Designing a minibinder against a DUF86 domain-containing protein from Chengkuizengella

Target sequence: MYYVNQNQIDKRLEFINWLVETIPQTLDNESVSDKAILFLAQERILHLALESVTDVGSYIIDGFLMRDASSYEDIIEILHGEKVFPSHLLETLLNLVKMRKKIVQEYFHLDRNEVYPILLELPTTLSEFSHSISIYLKHELNS

Starting binder sequence: QGRPSRFGENPERAARRERVAPRLRAAGFADADVERLLQLLRQPGDGYEQIRADPRIAAAFERYKEIRRLQ

Structure prediction before any mutation:
């Protein structure tokens, strides 16, 4: 299907896989004396994850003529409704994209207690998401 | 560049969906069912639930998915 921008999707999936490897490093270094620096890195990783996931989602929605998205959360709902990824990823992906408003507009109120639980789930969730996208593309474009 | 429009009505997507409609009609789906399917594919919220709930619309959607793979 030449409307699907596989090159742009693949770049984001590669980046997502790098995030999967990087997140645990920020979790295992809790003895680091610069808690502020650690938190800024964690916040940035969260932002990069949500942007990468929603970029991939937008490319898929557009390329496969899926339902029009009305919000970042709706991107996730559309992909789920089209069975692009398994249902057990849904809650974490929704929680991830819901953080965008706080990260972008309310960053001065962002709390570690809101960020850390999502980060704990992300390595598994992002790895499975990336795998699911690759499988979906293979099945839909290999006919 | 190449980042797709994120939210709201997208003229390019609308044009691509319009090109699918004649193929659905050629496959035997009634105009009303094709129009309803396209309406539900523009609507946020329960669009997929409504598609699945009506056998005629669900059948049109399965053909739409076949056609869009060729686009």
């Amino acid at each position: 299907m030449y409307y699907v921008n596989q090159n742009q999707i693949d770049k984001r999936l590669e980046f997502i896989n790098w995030l999967v490897e990087t997140i645990p490093q920020t979790l295992d270094n809790e003895s680091v004396s610069d808690k502020a620096i650690l938190f800024l890195a964690q916040e940035r990783i969260l932002h990069l994850a949500l942007e990468s996931v929603t970029d991939v989602g937008s490319y898929i929605i557009d390329g496969f003529l899926m339902r029009d998205a009305s919000s970042y959360e709706d991107i996730i709902e559309i992909l789920h409704g089209e069975k692009v990824f398994p249902s057990h990823l849904l809650e974490t992906l929704l929680n991830l994209v819901k953080m965008r408003k706080k990260i972008v507009q309310e960053y001065f109120h962002l709390d570690r207690n809101e960020v850390y639980p999502i980060l704990l789930e992300l390595p598994t969730t992002l790895s499975e998401f990336s795998h699911s996208i690759s499988i979906y593309l293979k099945h839909e474009l290999n006919s | 560049q190449g980042r797709p429009s994120r939210f709201g009505e997208n003229p390019e997507r609308a044009a691509r969906r319009e090109r699918v409609a004649p193929r659905l009609r050629a496959a035997g789906f009634a105009d009303a069912d094709v129009e309803r399917l396209l309406q539900l594919l523009r609507q946020p919220g329960d669009g997929y639930e409504q598609i699945r709930a009506d056998p005629r619309i669900a059948a049109a959607f399965e053909r739409y998915k076949e056609i869009r793979r060729l686009q």

Every structure and every statement about binding below came from computation, with no experimental measurement behind it.

Step 1. The substitution F7L was made in the binder's N-terminal loop, where F7 lay against target residues A69, S70, S71, Y72 and I75. Predicted binding was about level with that of the parent (the best design so far, here the starting one), so the parent was kept. Leucine reached all of these residues except S70, and binder R6 gained a hydrogen bond to the backbone of target E51. An aliphatic side chain apparently served as well as the ring.

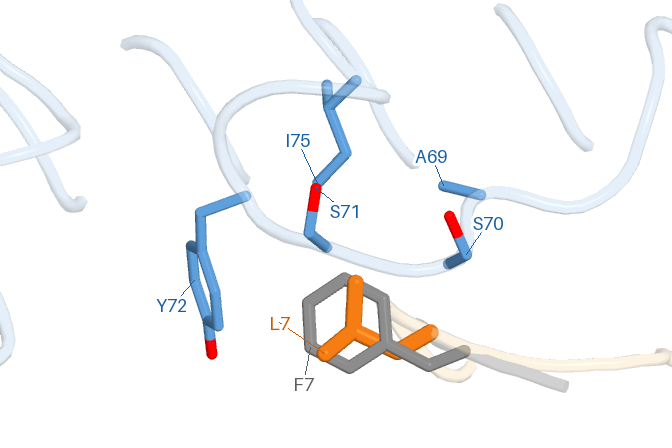
F7L beside target A69, S70, S71, Y72 and I75, with the old side chain gray, the new one orange and target residues blue. These views use one predicted model apiece and draw its polar contacts as dashes; the text follows the consensus of the predictions, so the two can differ.

Step 2. R13E changed an arginine in the binder's first helix. R13 formed salt bridges with target D62 and D68, hydrogen-bonded to the backbone of I61, D62 and M66, and rested against I61, D62 and L65. The substitution was predicted to diminish binding greatly and was discarded. The variant could not be placed reliably on the target. Glutamate cannot donate hydrogen bonds to backbone carbonyls, and its negative charge was probably repelled by the aspartates that had paired with arginine.

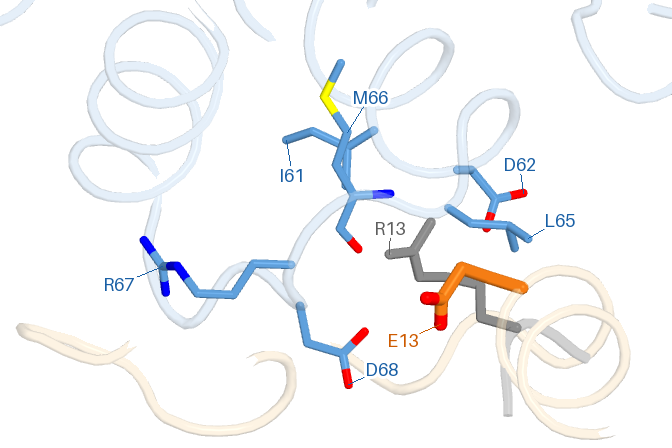
R13E laid onto the parent's pose, with target I61, D62, L65, M66, R67 and D68.

Step 3. R13D put aspartate in place of the same arginine, the partner of target D62, D68 and the nearby backbone. This variant came out behind in the prediction, and the parent stayed. Again no dependable binding arrangement emerged. Both acidic residues probably suffered from bringing negative charge to an acidic site, although without reliable structures the smaller penalty for aspartate could not be explained.

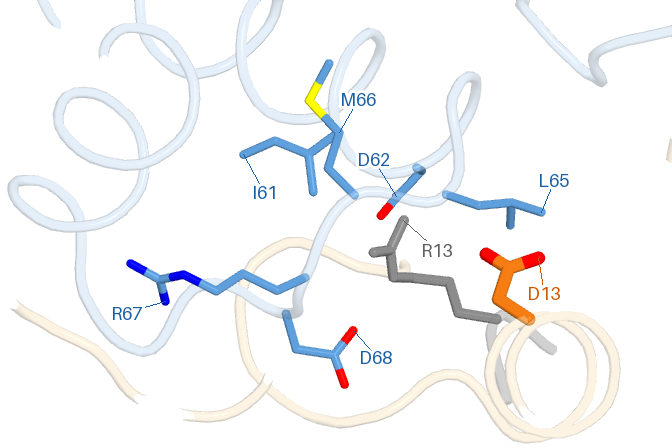
R13D with target I61, D62, L65, M66, R67 and D68.

Step 4. E66I altered the binder's fourth helix, at a glutamate with no consistent contact to the target. It was predicted to boost binding, and the variant became the parent. Isoleucine made no lasting contact either, and a backbone hydrogen bond between binder G8 and target A69 disappeared, so the contacts did not account for the gain. An indirect effect on the helix carrying binder Y64, R68 and R69 was one possibility.

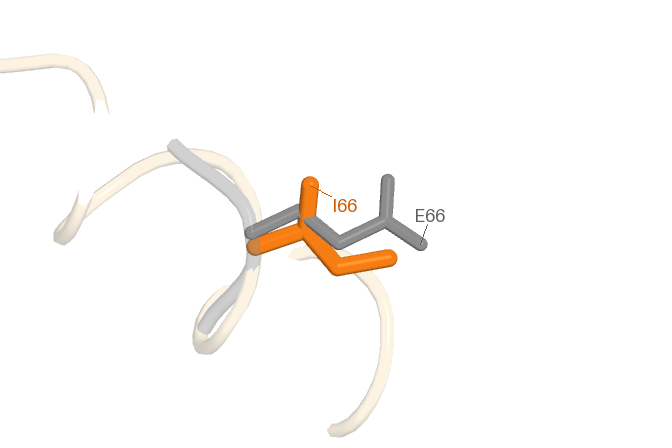
E66I, with no target residue near enough to be drawn.

Step 5. Y64T lay in the same binder helix, where Y64 leaned on target L65 and hydrogen-bonded to its backbone. The variant came out far behind in the prediction and was dropped. Its position on the target was left uncertain. Threonine has a hydroxyl too, but is probably too short to deliver it to the same spot. It also offers less packing surface and suits helices poorly, and the step did not separate these possible causes.

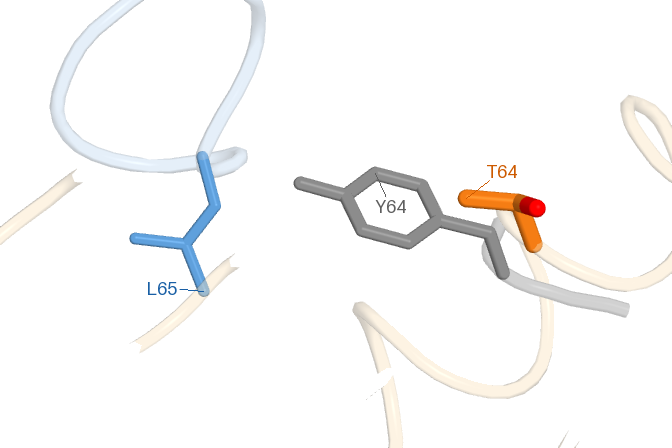
Y64T with target L65.

Step 6. R3Q removed a positive charge from the binder's N-terminal loop, where R3 formed salt bridges with target E51 and D55. Predicted binding hardly changed, and the parent was retained. Glutamine found no regular partner. Binder R6 lost its packing against target T54 and Y72, binder L41 lost its backbone hydrogen bond to target D68, and binder R68 gained contact with target L65. The R3 salt bridges seemed dispensable, perhaps because water competes well for charges on a flexible loop.

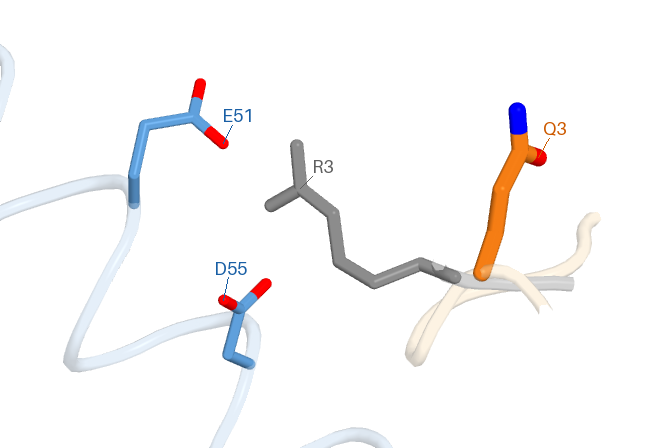
R3Q with target E51 and D55.

Step 7. P22A replaced a proline in the binder's first helix that did not regularly touch the target. The variant came out ahead in the prediction and took over as parent, now carrying E66I and P22A. Alanine also stayed clear of the target, so the contacts offered no explanation. Proline lacks the amide hydrogen used in helical hydrogen bonding, whereas alanine favors helices. The substitution may therefore have steadied the helix that presents binder R13, R16 and R17.

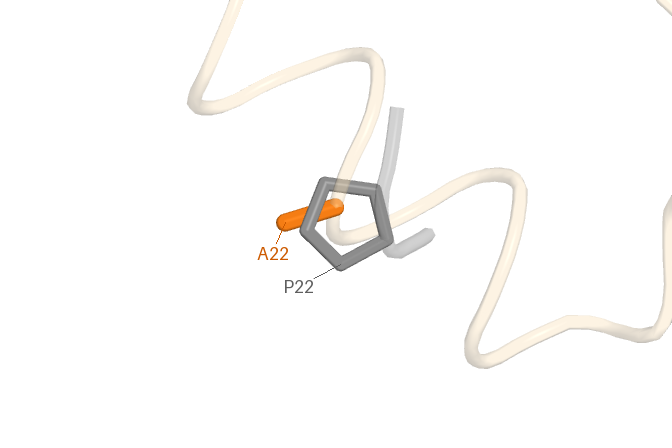
P22A, with no target residue within drawing range.

Step 8. R17Y was made in that same helix, where R17 formed a salt bridge with target D68 and a hydrogen bond to the backbone of M66. The substitution was predicted to diminish binding and was not kept. Tyrosine preserved the bond to M66, hydrogen-bonded to D68 and lay against L65 and D68. Meanwhile binder R13 lost its packing with target L65, and binder R68 with target F64. A neutral hydrogen bond and added packing apparently did not make up for the lost charge pair and these shifts.

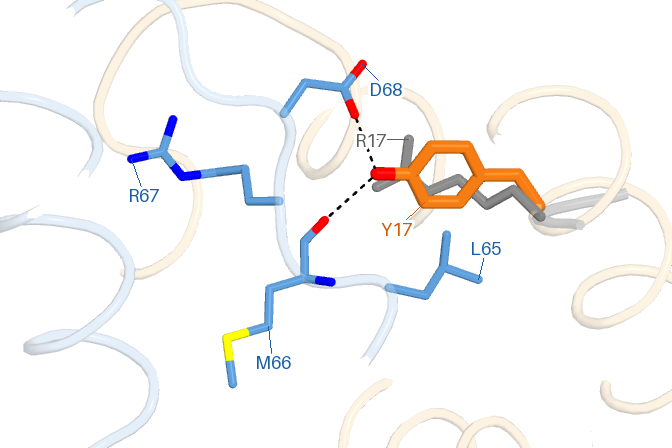
R17Y with target L65, M66, R67 and D68.

Step 9. R13A cut the binder's arginine back to a methyl group. In this parent, R13 paired with target D62 and D68, bonded to the backbone of I61 and M66, and touched L65. The variant fell behind in the prediction and was set aside. Alanine only grazed L65 and D68. Binder L41 lost its contacts with target R67 and D68, and binder R19 its hydrogen bond to target Y3, although binder N10 and R52 newly reached target D68 and K83, respectively. Since a neutral replacement also cost predicted binding, arginine's own interactions probably mattered, beyond any repulsion in steps 2 and 3.

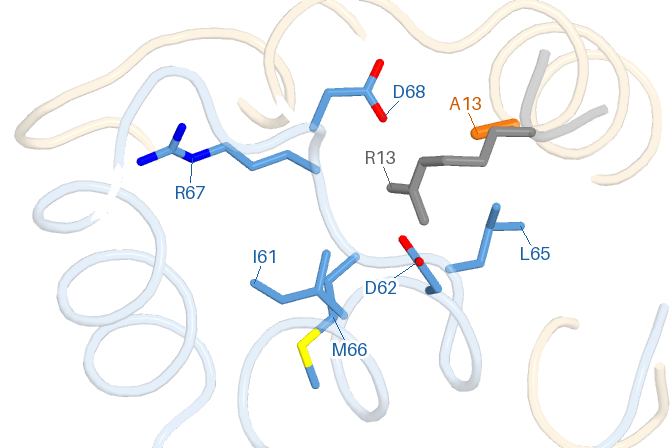
R13A with target I61, D62, L65, M66, R67 and D68.

Step 10. F7A removed the binder ring that covered target A69, S70, S71, Y72 and I75. The prediction put the variant roughly even with the parent, which stayed in place. Alanine only brushed target I61, D68 and A69, while binder P4 picked up contact with target S71. The loop seemed able to settle differently without the ring, suggesting that a broadly contacting side chain need not be an essential one.

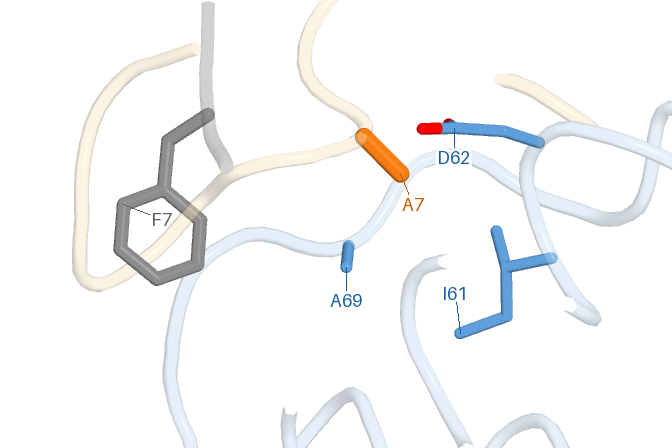
F7A with target I61, D62 and A69, the old binder laid onto the new pose.

Step 11. R68K exchanged one positive residue for another in the binder's fourth helix. R68 formed a salt bridge with target E82, hydrogen-bonded to Y136 and the backbone of F64, and lay against F64. The exchange was predicted to diminish binding, so arginine stayed. Lysine kept the F64 interactions and touched L65, but engaged neither E82 nor Y136. Binder R52 also lost its bond to the backbone of target G81, and binder Q71 its contact with target Y3. Charge alone seemed insufficient, probably because arginine's broad guanidinium group can bridge partners that lysine's compact amino group cannot.

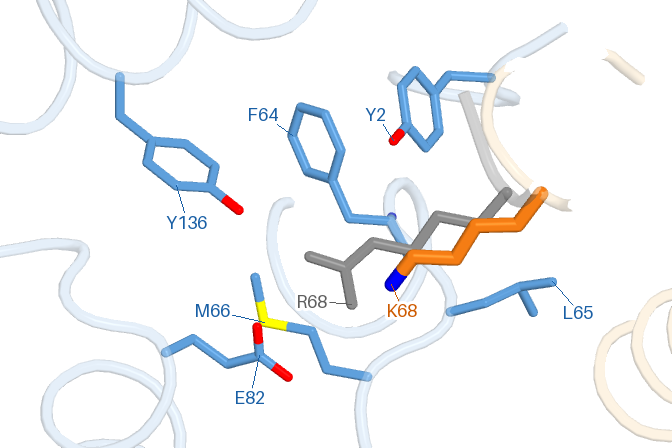
R68K with target Y2, F64, L65, M66, E82 and Y136.

Step 12. L40E introduced a charge into the binder's second helix, at a leucine that made only glancing contact with target R67. The variant came out far behind in the prediction and was discarded. No trustworthy complex was obtained, and the loss of so slight a contact hardly explained the result. L40 may instead have supported the binder's own hydrophobic packing, which glutamate could disrupt, displacing neighbors such as binder L41.

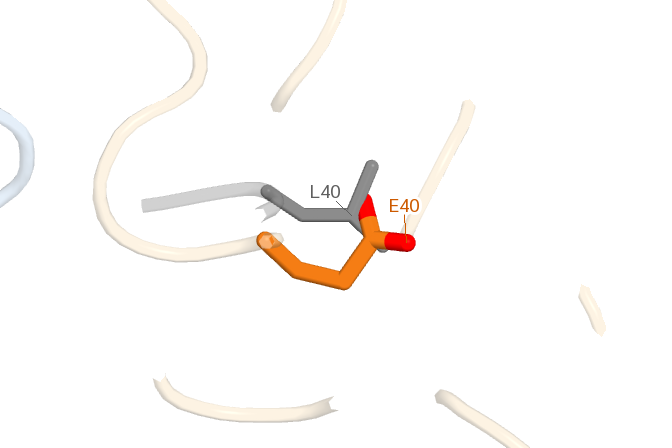
L40E laid onto the parent's pose, with no target residue close enough to be drawn.

Step 13. R6K was made in the binder's N-terminal loop. R6 formed a salt bridge with target D55, hydrogen-bonded to T54 and S58, and rested on T54 and Y72. Predicted binding was essentially unchanged, and the parent was kept. Lysine paired with both E51 and D55, retained the bond to T54, and lay against T54, D55, Y72 and I75. Unlike the site in step 11, this acidic patch appeared to accept either positive side chain.

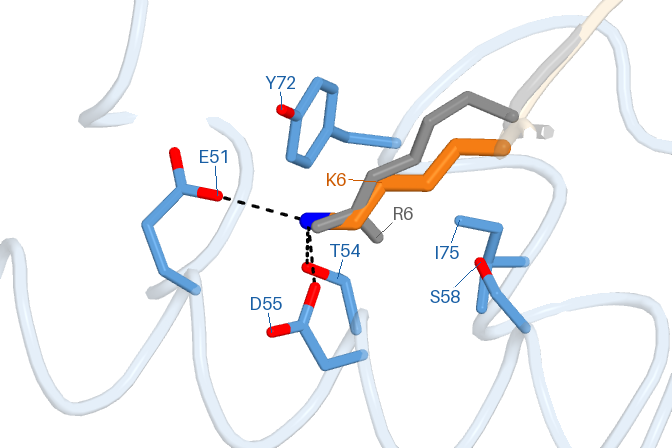
R6K with target E51, T54, D55, S58, Y72 and I75.

Step 14. Y48F removed a hydroxyl from the binder's third helix. Y48 nestled against target R67, I78, G81 and E82, and hydrogen-bonded to E82 and the backbone of R67. The substitution was predicted to diminish binding and was not carried forward. Phenylalanine kept the packing but could make neither hydrogen bond. Binder R52 also lost its bond to the backbone of target G81, while binder R69 gained contact with target M1. Because the ring's contacts survived, the hydroxyl was the likely source of tyrosine's advantage.

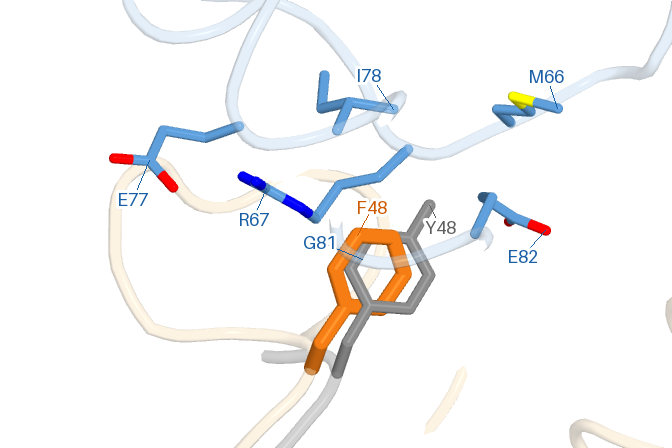
Y48F with target M66, R67, E77, I78, G81 and E82.

Step 15. F7M placed a flexible side chain where the binder's phenylalanine met target A69, S70, S71, Y72 and I75. The variant came out neither ahead nor behind in the prediction, leaving the parent as it was. Methionine touched only A69, and binder R3 lost its salt bridge to target E51. Taken with leucine and alanine, this suggested that the size and shape of a nonpolar residue mattered little here.

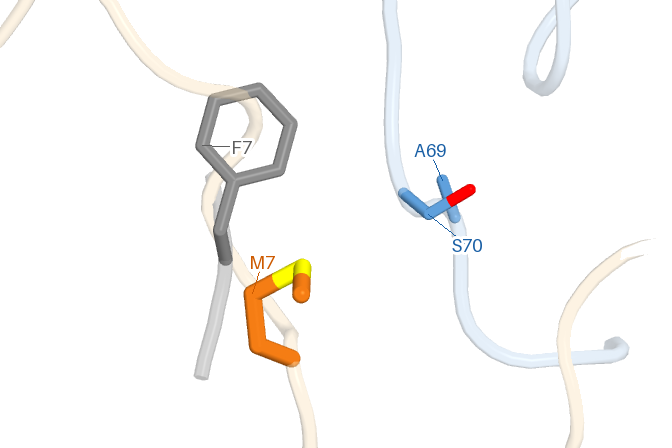
F7M with target A69 and S70, the old binder laid onto the new pose.

Step 16. N10S changed a loop residue just before the binder's first helix, one without a persistent target contact. It was predicted to boost binding and joined E66I and P22A in a new parent. Serine made no stable contact itself, but binder R13 gained a hydrogen bond to the backbone of target R67, while binder R3 lost its salt bridge to target E51. Serine often caps the start of a helix, as asparagine can, and its different geometry may have positioned R13 better.

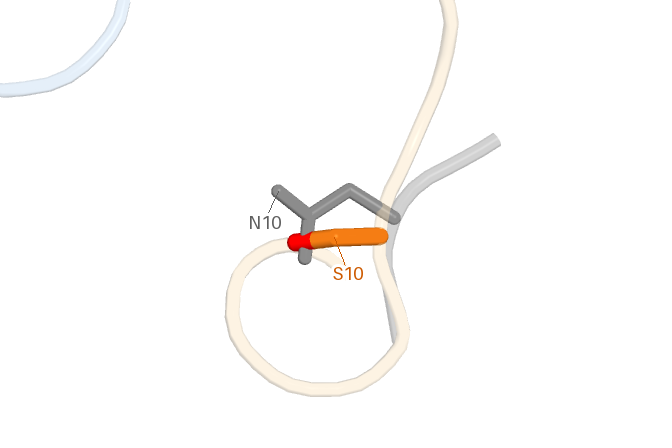
N10S, with no target residue near enough to appear.

Step 17. G2P was made near the binder's N-terminus, at a glycine that had no consistent target contact in this parent. Predicted binding stayed about the same, and the substitution was not adopted. Proline formed no regular contact either. Restricting the backbone this close to the chain's end probably had little effect on the interface.

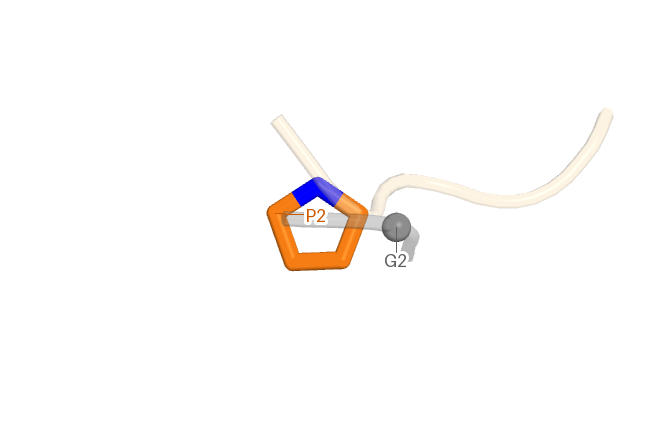
G2P, with no target residue close enough to be shown.

The best design overall was the one from step 16, carrying N10S, P22A and E66I. It came out far ahead of the starting binder in the prediction, and its interface was modelled with confidence.

Final binder sequence: QGRPSRFGESPERAARRERVAARLRAAGFADADVERLLQLLRQPGDGYEQIRADPRIAAAFERYKIIRRLQ

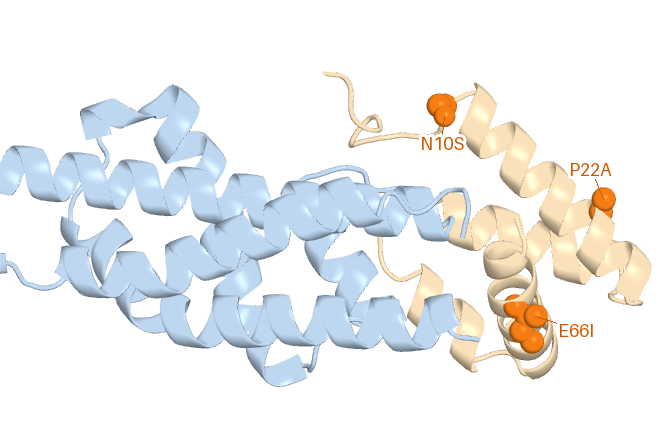
The final complex, with the target pale blue, the binder pale orange and the side chains that differ from the start as orange spheres.

For this target, the predictions favored a binder that gripped the stretch from target I61 to D68, through both its acidic side chains and its exposed backbone, along with the area around target E82. On the binder, that meant arginine at position 13 for target D62 and D68, and arginine at 17 for target D68. It also meant tyrosine at 48, with its hydroxyl reaching target R67 and E82, tyrosine at 64 against target L65, and arginine at 68 between target F64 and E82. Binder R16, R19, L41, Q43, R52 and R69 made contacts too, but were never substituted, so their importance remained untested.

The binder's N-terminal loop was more forgiving, accepting the individual changes tried at positions 2, 3, 6 and 7. All the predicted gains came at positions without steady target contact: serine at 10, alanine at 22 and isoleucine at 66, which perhaps helped support the binding helices. The predictions argued against an acidic residue or alanine at binder position 13, tyrosine at 17, glutamate in place of L40 and threonine at 64. They also disfavored the seemingly conservative Y48F and R68K, each of which gave up polar interactions with target E82.